The binder covers a mostly helical patch on the C-terminal domain of DnaA, the chromosomal replication initiator, from Pseudomonadota. This surface mixes nonpolar side chains with charged ones and takes in some short stretches of loop.

Target sequence: MKEYIFKQYTENICTHLGIESSDLFVKSREAGVVEARQLLFYLCHDKRQMKFTEIKSYADKVGLVQDVSNIAHAVHSFKAKVDKDPDLLHIIQKLNKIEH

Starting binder, an 84-residue miniprotein: NKPRKGVIGFMIKNIEKRNKELVSSEEAKRKAEEAARILRGDPTKAEKARVRELMREIYEAASPENKAKVKQVADSAEILVERQ

In silico complex, binder last:
Amino acid sequence: MKEYIFKQYTENICTHLGIESSDLFVKSREAGVVEARQLLFYLCHDKRQMKFTEIKSYADKVGLVQDVSNIAHAVHSFKAKVDKDPDLLHIIQKLNKIEH
Amino acid sequence: NKPRKGVIGFMIKNIEKRNKELVSSEEAKRKAEEAARILRGDPTKAEKARVRELMREIYEAASPENKAKVKQVADSAEILVERQ
């Protein structure tokens, strides 16, 4: 179920970054938190084929209110980073360890 | 070497912070600091091996009640060692 996968990505990201899941769901301007949200949306869209509207639906349920355009921008911004940074690619592969 | 920002920077900070919290000896805390310095750079193959050695030594230095937590931190470090 896609919502379960969204929640598992959230937990996995938070564990390795040493932040609380509530930190992701509060609109923080801290660069690491902003990038962690981008990573969450990227994994959902790129690895699990979730539409931006589906991601918005799951984010709304946890109190992270984001417009579809903001989610799309986050995914595209993070993808551009991944394309230019092999270190991020390897980290994504490890953080994508949810039982598919 | 400039501090790594974003997701990777948070992971490295978390690794260093948790290891220093979970051990009591100053020698083990210095090993945690060395590992973080290596991870912030662009480590060579030998430097990656040094990080793995440091994580083992930190694990051995941790008290029995903290060893499981140190192992979890070492797993995060292994993710970073395997990058590139």

All structures and binding outcomes here are computed, not measured.

At the start, binder helix 1 lays V7, I8, F10 and M11 against a surface that includes target L17, I19, L39 and I91. Binder helix 4 runs past target H16, D87, I91 and K94. Mutations always refer to the binder.

## Variant 1: P43M/E60D

Should P43M/E60D be considered a downgrade from the starting design? No, it is a predicted upgrade, and both mutations are carried forward. Neither loop position 43 nor position 60 in helix 3 touches the target steadily, before or after. Binder I79 and L80 even lose their packing against target I91, so the contacts do not explain the gain.

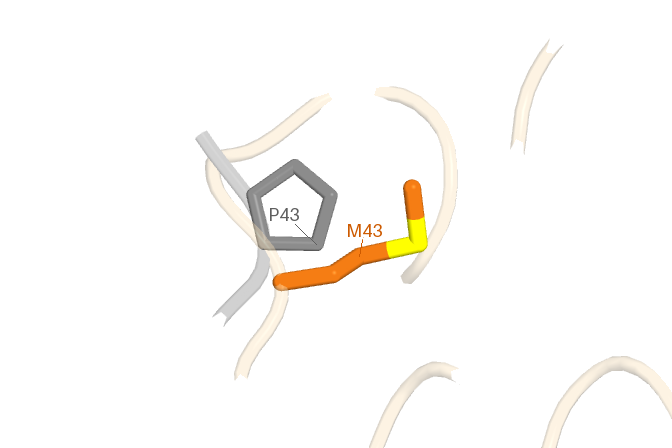
P43M, with no target residue near enough to draw; close-ups show the old side chain in gray, the new one in orange and target residues in blue. In every panel, a dashed line is a polar contact in that particular model; the text follows the consensus of the predictions, so the two can differ.

## Variant 2: M11L/N14Y

Does M11L/N14Y strengthen or weaken the complex? Neither, by prediction, so it is set aside. In helix 1, M11 reaches target H16, L17 and I91, while the shorter leucine meets only L17. Tyrosine at 14 gives up asparagine's hydrogen bonds to the backbone of target T15 and H16 but still rests on G18. New contacts elsewhere, such as binder V7 with target A36, may compensate.

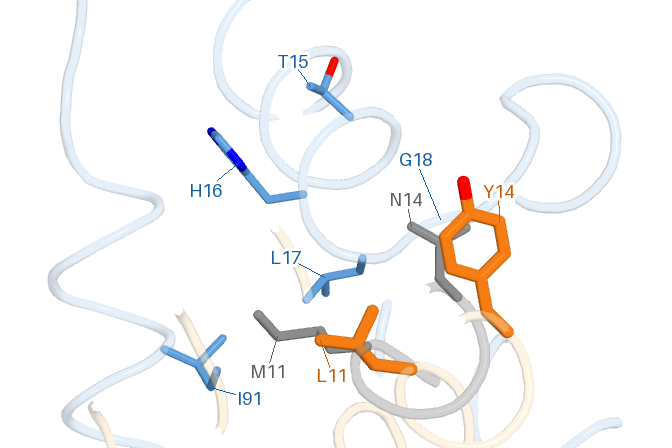
M11L and N14Y with target T15, H16, L17, G18 and I91.

## Variant 3: R4H/F10W

Is R4H/F10W affinity-enhancing, affinity-reducing or neutral? It is predicted to be neutral and is not kept. Histidine at loop position 4 loses arginine's salt bridge to target D85. In helix 1, F10 lies against target L17, I19, E30, G32 and V33, whereas tryptophan settles on L17, A31 and G32. This patch appears to have room for a larger ring.

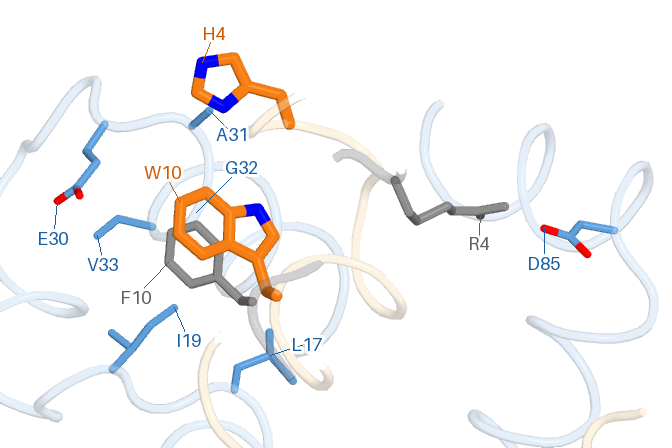
F10W and R4H with target L17, I19, E30 to V33, and D85.

## Variant 4: R4F/I79F

Does R4F/I79F loosen or tighten the binder's grip? It loosens the modelled grip and is dropped. The salt bridge to target D85 goes again. In helix 4, I79 touches target K94, and phenylalanine extends that contact to H16, I91 and L95. Meanwhile binder M11 loses target I91, so the ring may displace useful packing, though R4F could also be responsible.

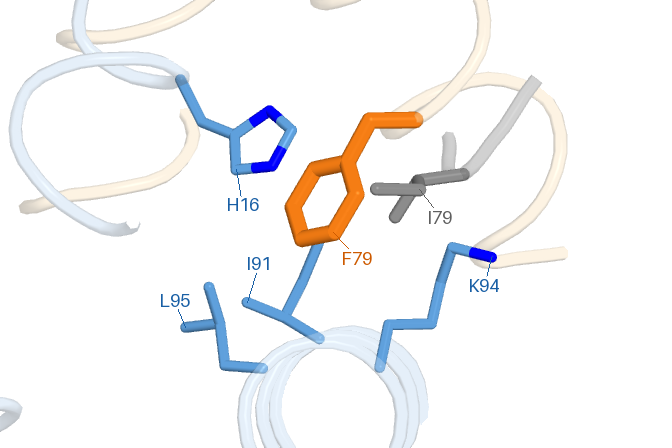
I79F with target H16, I91, K94 and L95.

## Variant 5: V7I/Q84H

Suppose V7I/Q84H were present: would the design bind more poorly? No, it is expected to bind about as well, and the best design so far stands. Isoleucine keeps valine's packing on target L17, E35 and L39 and its backbone hydrogen bond to E35, adding contact with A36 and F78. The extra carbon fits without evident benefit. Position 84, at the binder's tip, only grazes target D87 either way.

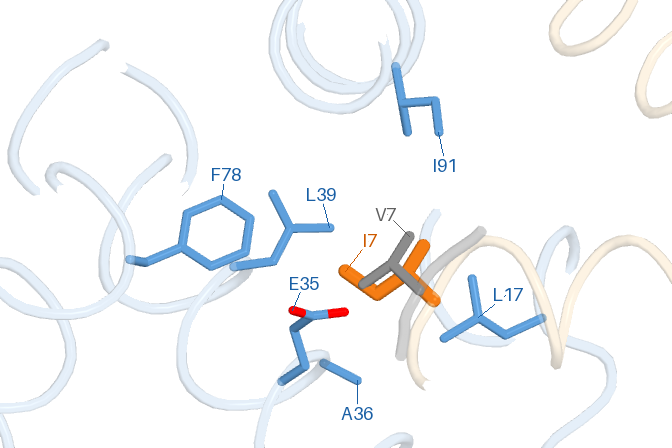
V7I with target L17, E35, A36, L39, F78 and I91.

## Variant 6: I79H/R83N

Is I79H/R83N a downgrade from the best design so far? Yes, a large predicted one, and it is discarded. No reliable bound arrangement emerges, so the new contacts are unknown. Before mutation, R83 in helix 4 lies along target D87, H90 and I91 and forms a salt bridge with D87. Asparagine has neither that reach nor that charge, and histidine makes position 79 more polar. Either change could matter.

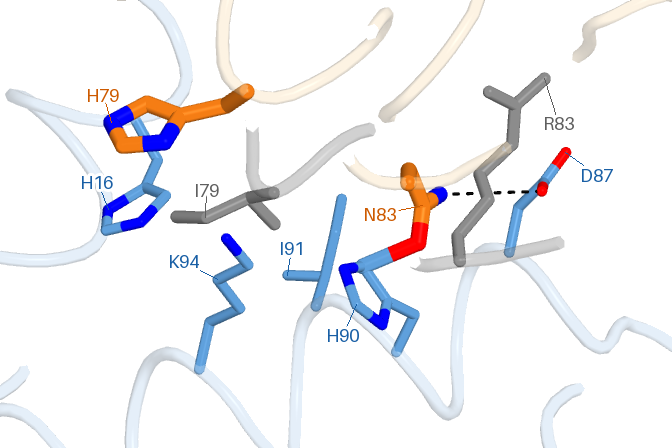
R83N and I79H with target H16, D87, H90, I91 and K94.

## Variant 7: F10Y/R83I

Is the complex stronger or weaker with F10Y/R83I? It is computed to be weaker, so neither mutation stays. Tyrosine keeps packing on target L17, I19 and G32 and hydrogen-bonds to E30, but loses V33. Isoleucine at 83 touches the same target residues as arginine, yet cannot form the salt bridge with D87. That missing charge is a plausible cause, although F10Y is not tested alone.

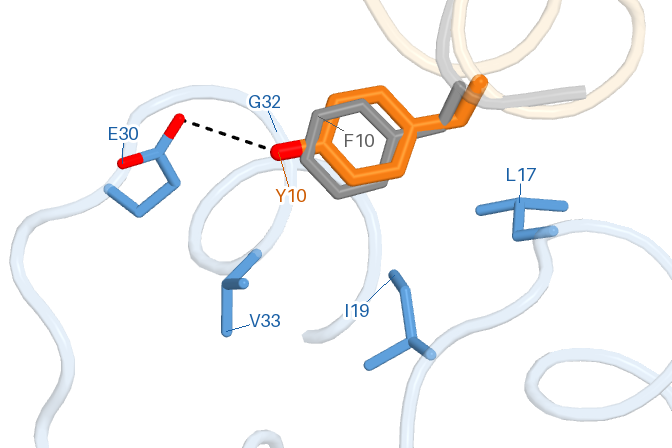
F10Y with target L17, I19, E30, G32 and V33.

## Variant 8: R4Q/Q84N

How should R4Q/Q84N be classified for affinity? As neutral in the prediction, and it is left behind. Glutamine at 4 makes no steady contact, and asparagine at 84 merely brushes target D87, as its predecessor does. Together with variant 3, this suggests that the bridge from binder R4 to target D85 is dispensable.

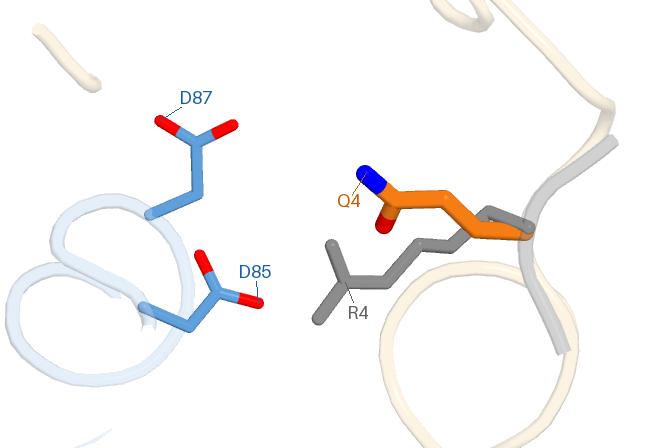
R4Q with target D85 and D87.

## Variant 9: S76N/Q84Y

Would S76N/Q84Y weaken or strengthen the hold on the target? It weakens the predicted hold and is not adopted. S76 in helix 4 hydrogen-bonds to target H16, which asparagine scarcely reaches, and binder M11 loses its packing on H16 too. Position 84 remains marginal as tyrosine. Poorer contact around target H16 may account for the decline.

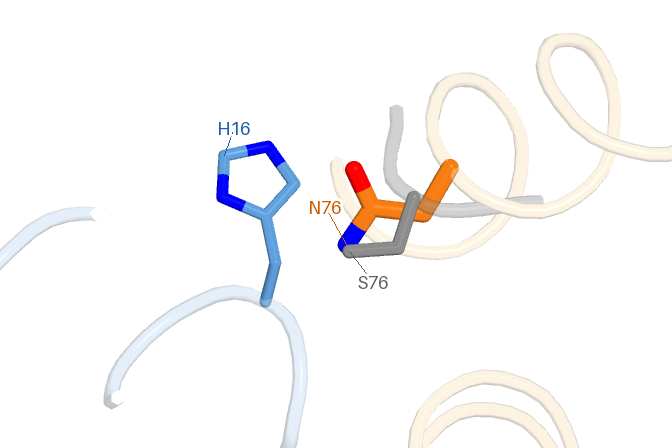
S76N with target H16.

## Variant 10: V7P/M11P

With V7P/M11P in place, would this be a poorer binder? Yes, far poorer by prediction, with no dependable placement on the target, and it is discarded. V7 and M11 sit a turn apart and both pack on target L17. Proline lacks the backbone NH that helices use for hydrogen bonding, so these substitutions probably distort helix 1. They may also cost position 7 its backbone bond to target E35.

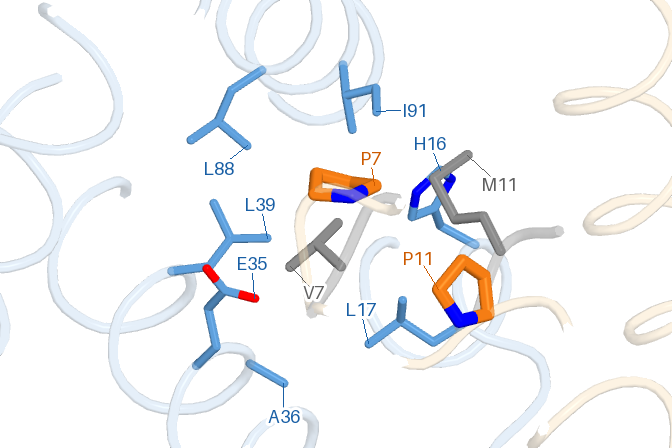
V7P and M11P with target H16, L17, E35, A36, L39, L88 and I91.

## Variant 11: V7H/I79R

Does V7H/I79R count as a downgrade? Yes, a steep predicted one that yields no trustworthy complex, so it goes no further. Histidine would bring a polar ring to where valine meets target L17 and L39. Arginine at 79 would put positive charge near target K94. Both are plausible mismatches, and their effects cannot be separated.

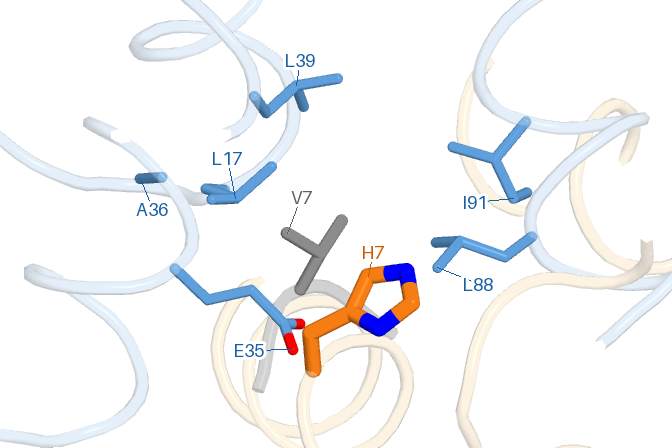
V7H, laid onto the earlier design's pose, with target L17, E35, A36, L39, L88 and I91.

## Variant 12: M11V/R83Q

Does M11V/R83Q reinforce or weaken the complex? It weakens the modelled complex and is dropped. Valine at 11 keeps only target L17, losing H16 and I91. Glutamine at 83 hydrogen-bonds to target H90 but gives up I91 and the salt bridge to D87. Leucine at 11 sheds the same contacts in the neutral variant 2, which casts suspicion on R83Q, though valine also suits helices less well.

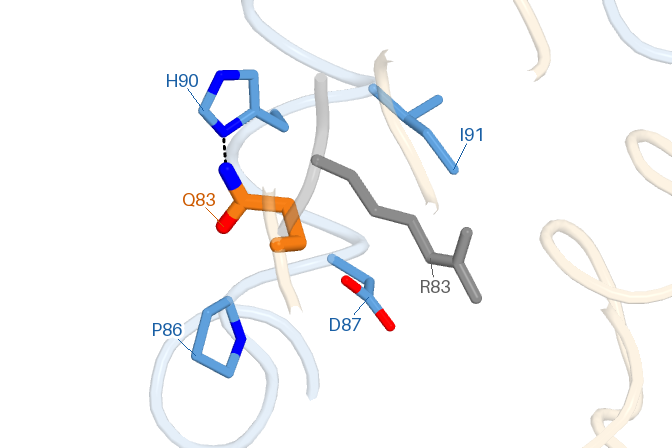
R83Q with target P86, D87, H90 and I91.

## Variant 13: F10L/I79A

Does F10L/I79A enhance affinity, reduce it or leave it alone? Predicted affinity stays about the same, and the pair is not kept. Leucine covers less than phenylalanine, touching only target L17 and G32, while alanine at 79 still meets target K94. Neither position seems to need its original bulk.

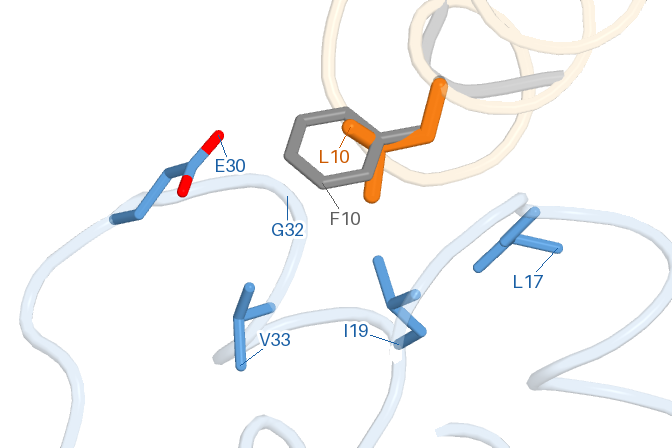
F10L with target L17, I19, E30, G32 and V33.

## Variant 14: S76L/Q84K

Is the grip weaker or stronger with S76L/Q84K? Neither: the computed grip is essentially unchanged, as is the best design so far. Leucine replaces serine's hydrogen bond to target H16 with packing against it, and lysine at 84 hardly meets target D87. Set beside variant 9, this suggests that contact with H16 matters more than the kind of contact.

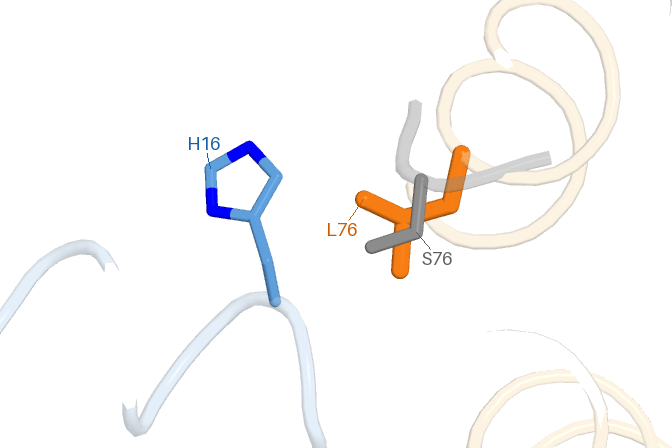
S76L with target H16.

## Variant 15: F10P/I79L

Suppose the binder carried F10P/I79L: would it do worse? Yes, its predicted binding is much worse, and both mutations are discarded. Proline retains only target L17 from phenylalanine's patch, and binder V7 loses its packing and backbone hydrogen bond with target E35. Leucine at 79 still touches target K94, so a disturbed helix 1 is the likelier cause.

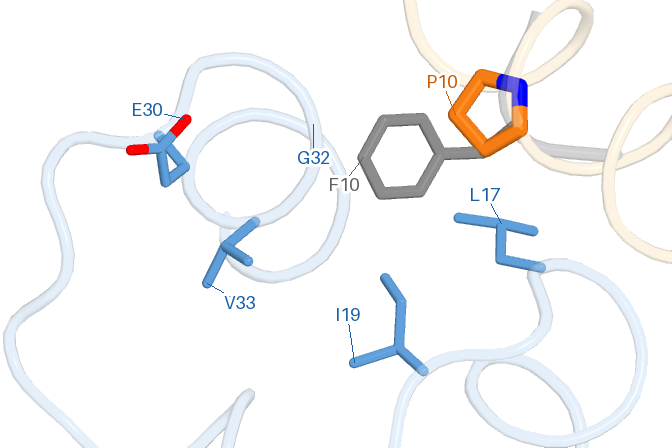
F10P with target L17, I19, E30, G32 and V33.

## Variant 16: E21R/E82T

Should E21R/E82T be considered a downgrade? No, it is a predicted upgrade, and both mutations are carried forward. Position 21 in helix 1 has no steady target contact in either form. In helix 4, threonine at 82 trades glutamate's salt bridge to target K94 for a hydrogen bond to H90. Elsewhere, binder K13 gains a salt bridge to target E30, and binder N14 shifts its hydrogen bonding to the backbone of target L17. E21R may act indirectly, but the contacts single out neither mutation.

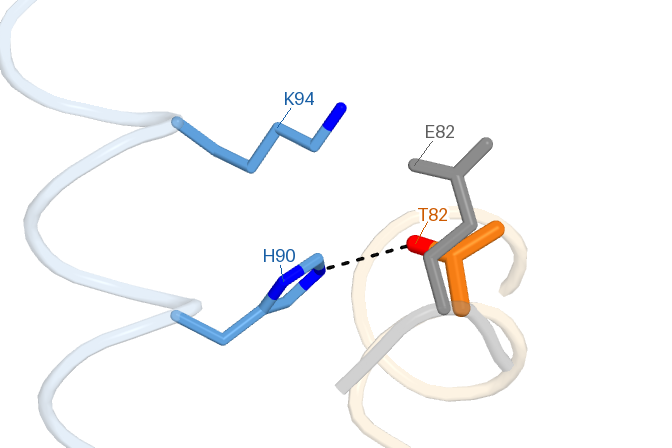
E82T with target H90 and K94.

## Variant 17: F10L/T82E

Does F10L/T82E strengthen or weaken the complex? It strengthens the predicted complex, and both mutations are kept. Leucine at 10 packs on target I19, G32 and V33, releasing L17 and E30. Glutamate returns to 82, exchanging the hydrogen bond to target H90 for the salt bridge to K94. Binder N14 also gains a hydrogen bond to the backbone of target G18. Since F10L is part of the neutral variant 13, any benefit from it may depend on its surroundings.

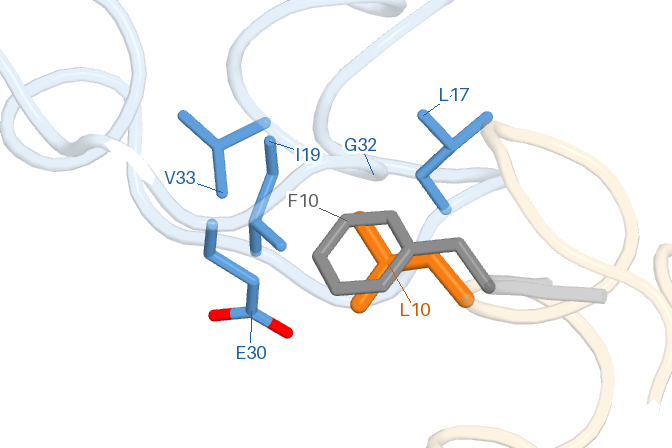
F10L with target L17, I19, E30, G32 and V33.

## What the predictions favor

The best design overall is variant 17, which carries F10L/E21R/P43M/E60D and is predicted to bind far better than the start.

Final binder: NKPRKGVIGLMIKNIEKRNKRLVSSEEAKRKAEEAARILRGDMTKAEKARVRELMREIYDAASPENKAKVKQVADSAEILVERQ

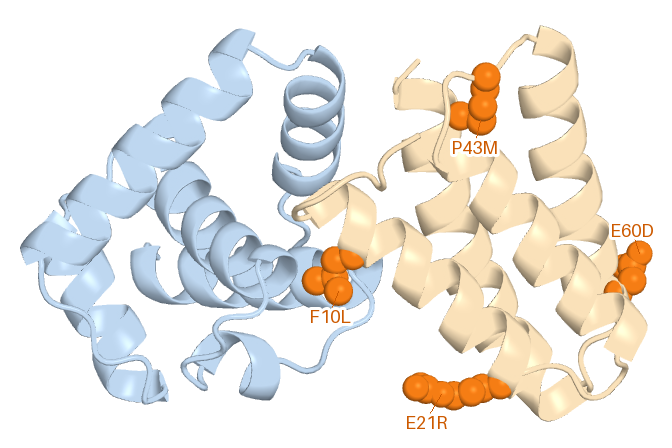
The final complex, with the target pale blue, the binder pale orange and side chains that differ from the start as orange spheres.

The predictions favor an unbroken helix 1 with a nonpolar face. Binder position 7 suits valine or isoleucine against target L17 and E35, position 10 takes leucine or phenylalanine over target I19, G32 and V33, and methionine at 11 spans target H16, L17 and I91. At the edge, binder K13 pairs with target E30, and binder N14 bonds to the target's backbone.

On helix 4, they favor arginine at 83 facing target D87, since every variant replacing it fares worse, though always with a second mutation. Position 76 suits serine or leucine against target H16, position 79 tolerates isoleucine or alanine, and glutamate at 82 can pair with target K94. Positions 4 and 84 appear to contribute little.

The predictions disfavor proline in helix 1, and they counsel caution with histidine at 7 and with rings or positive charge at 79. Extra contacts alone do not ensure better predicted binding, and most of the retained mutations make no steady contact with the target.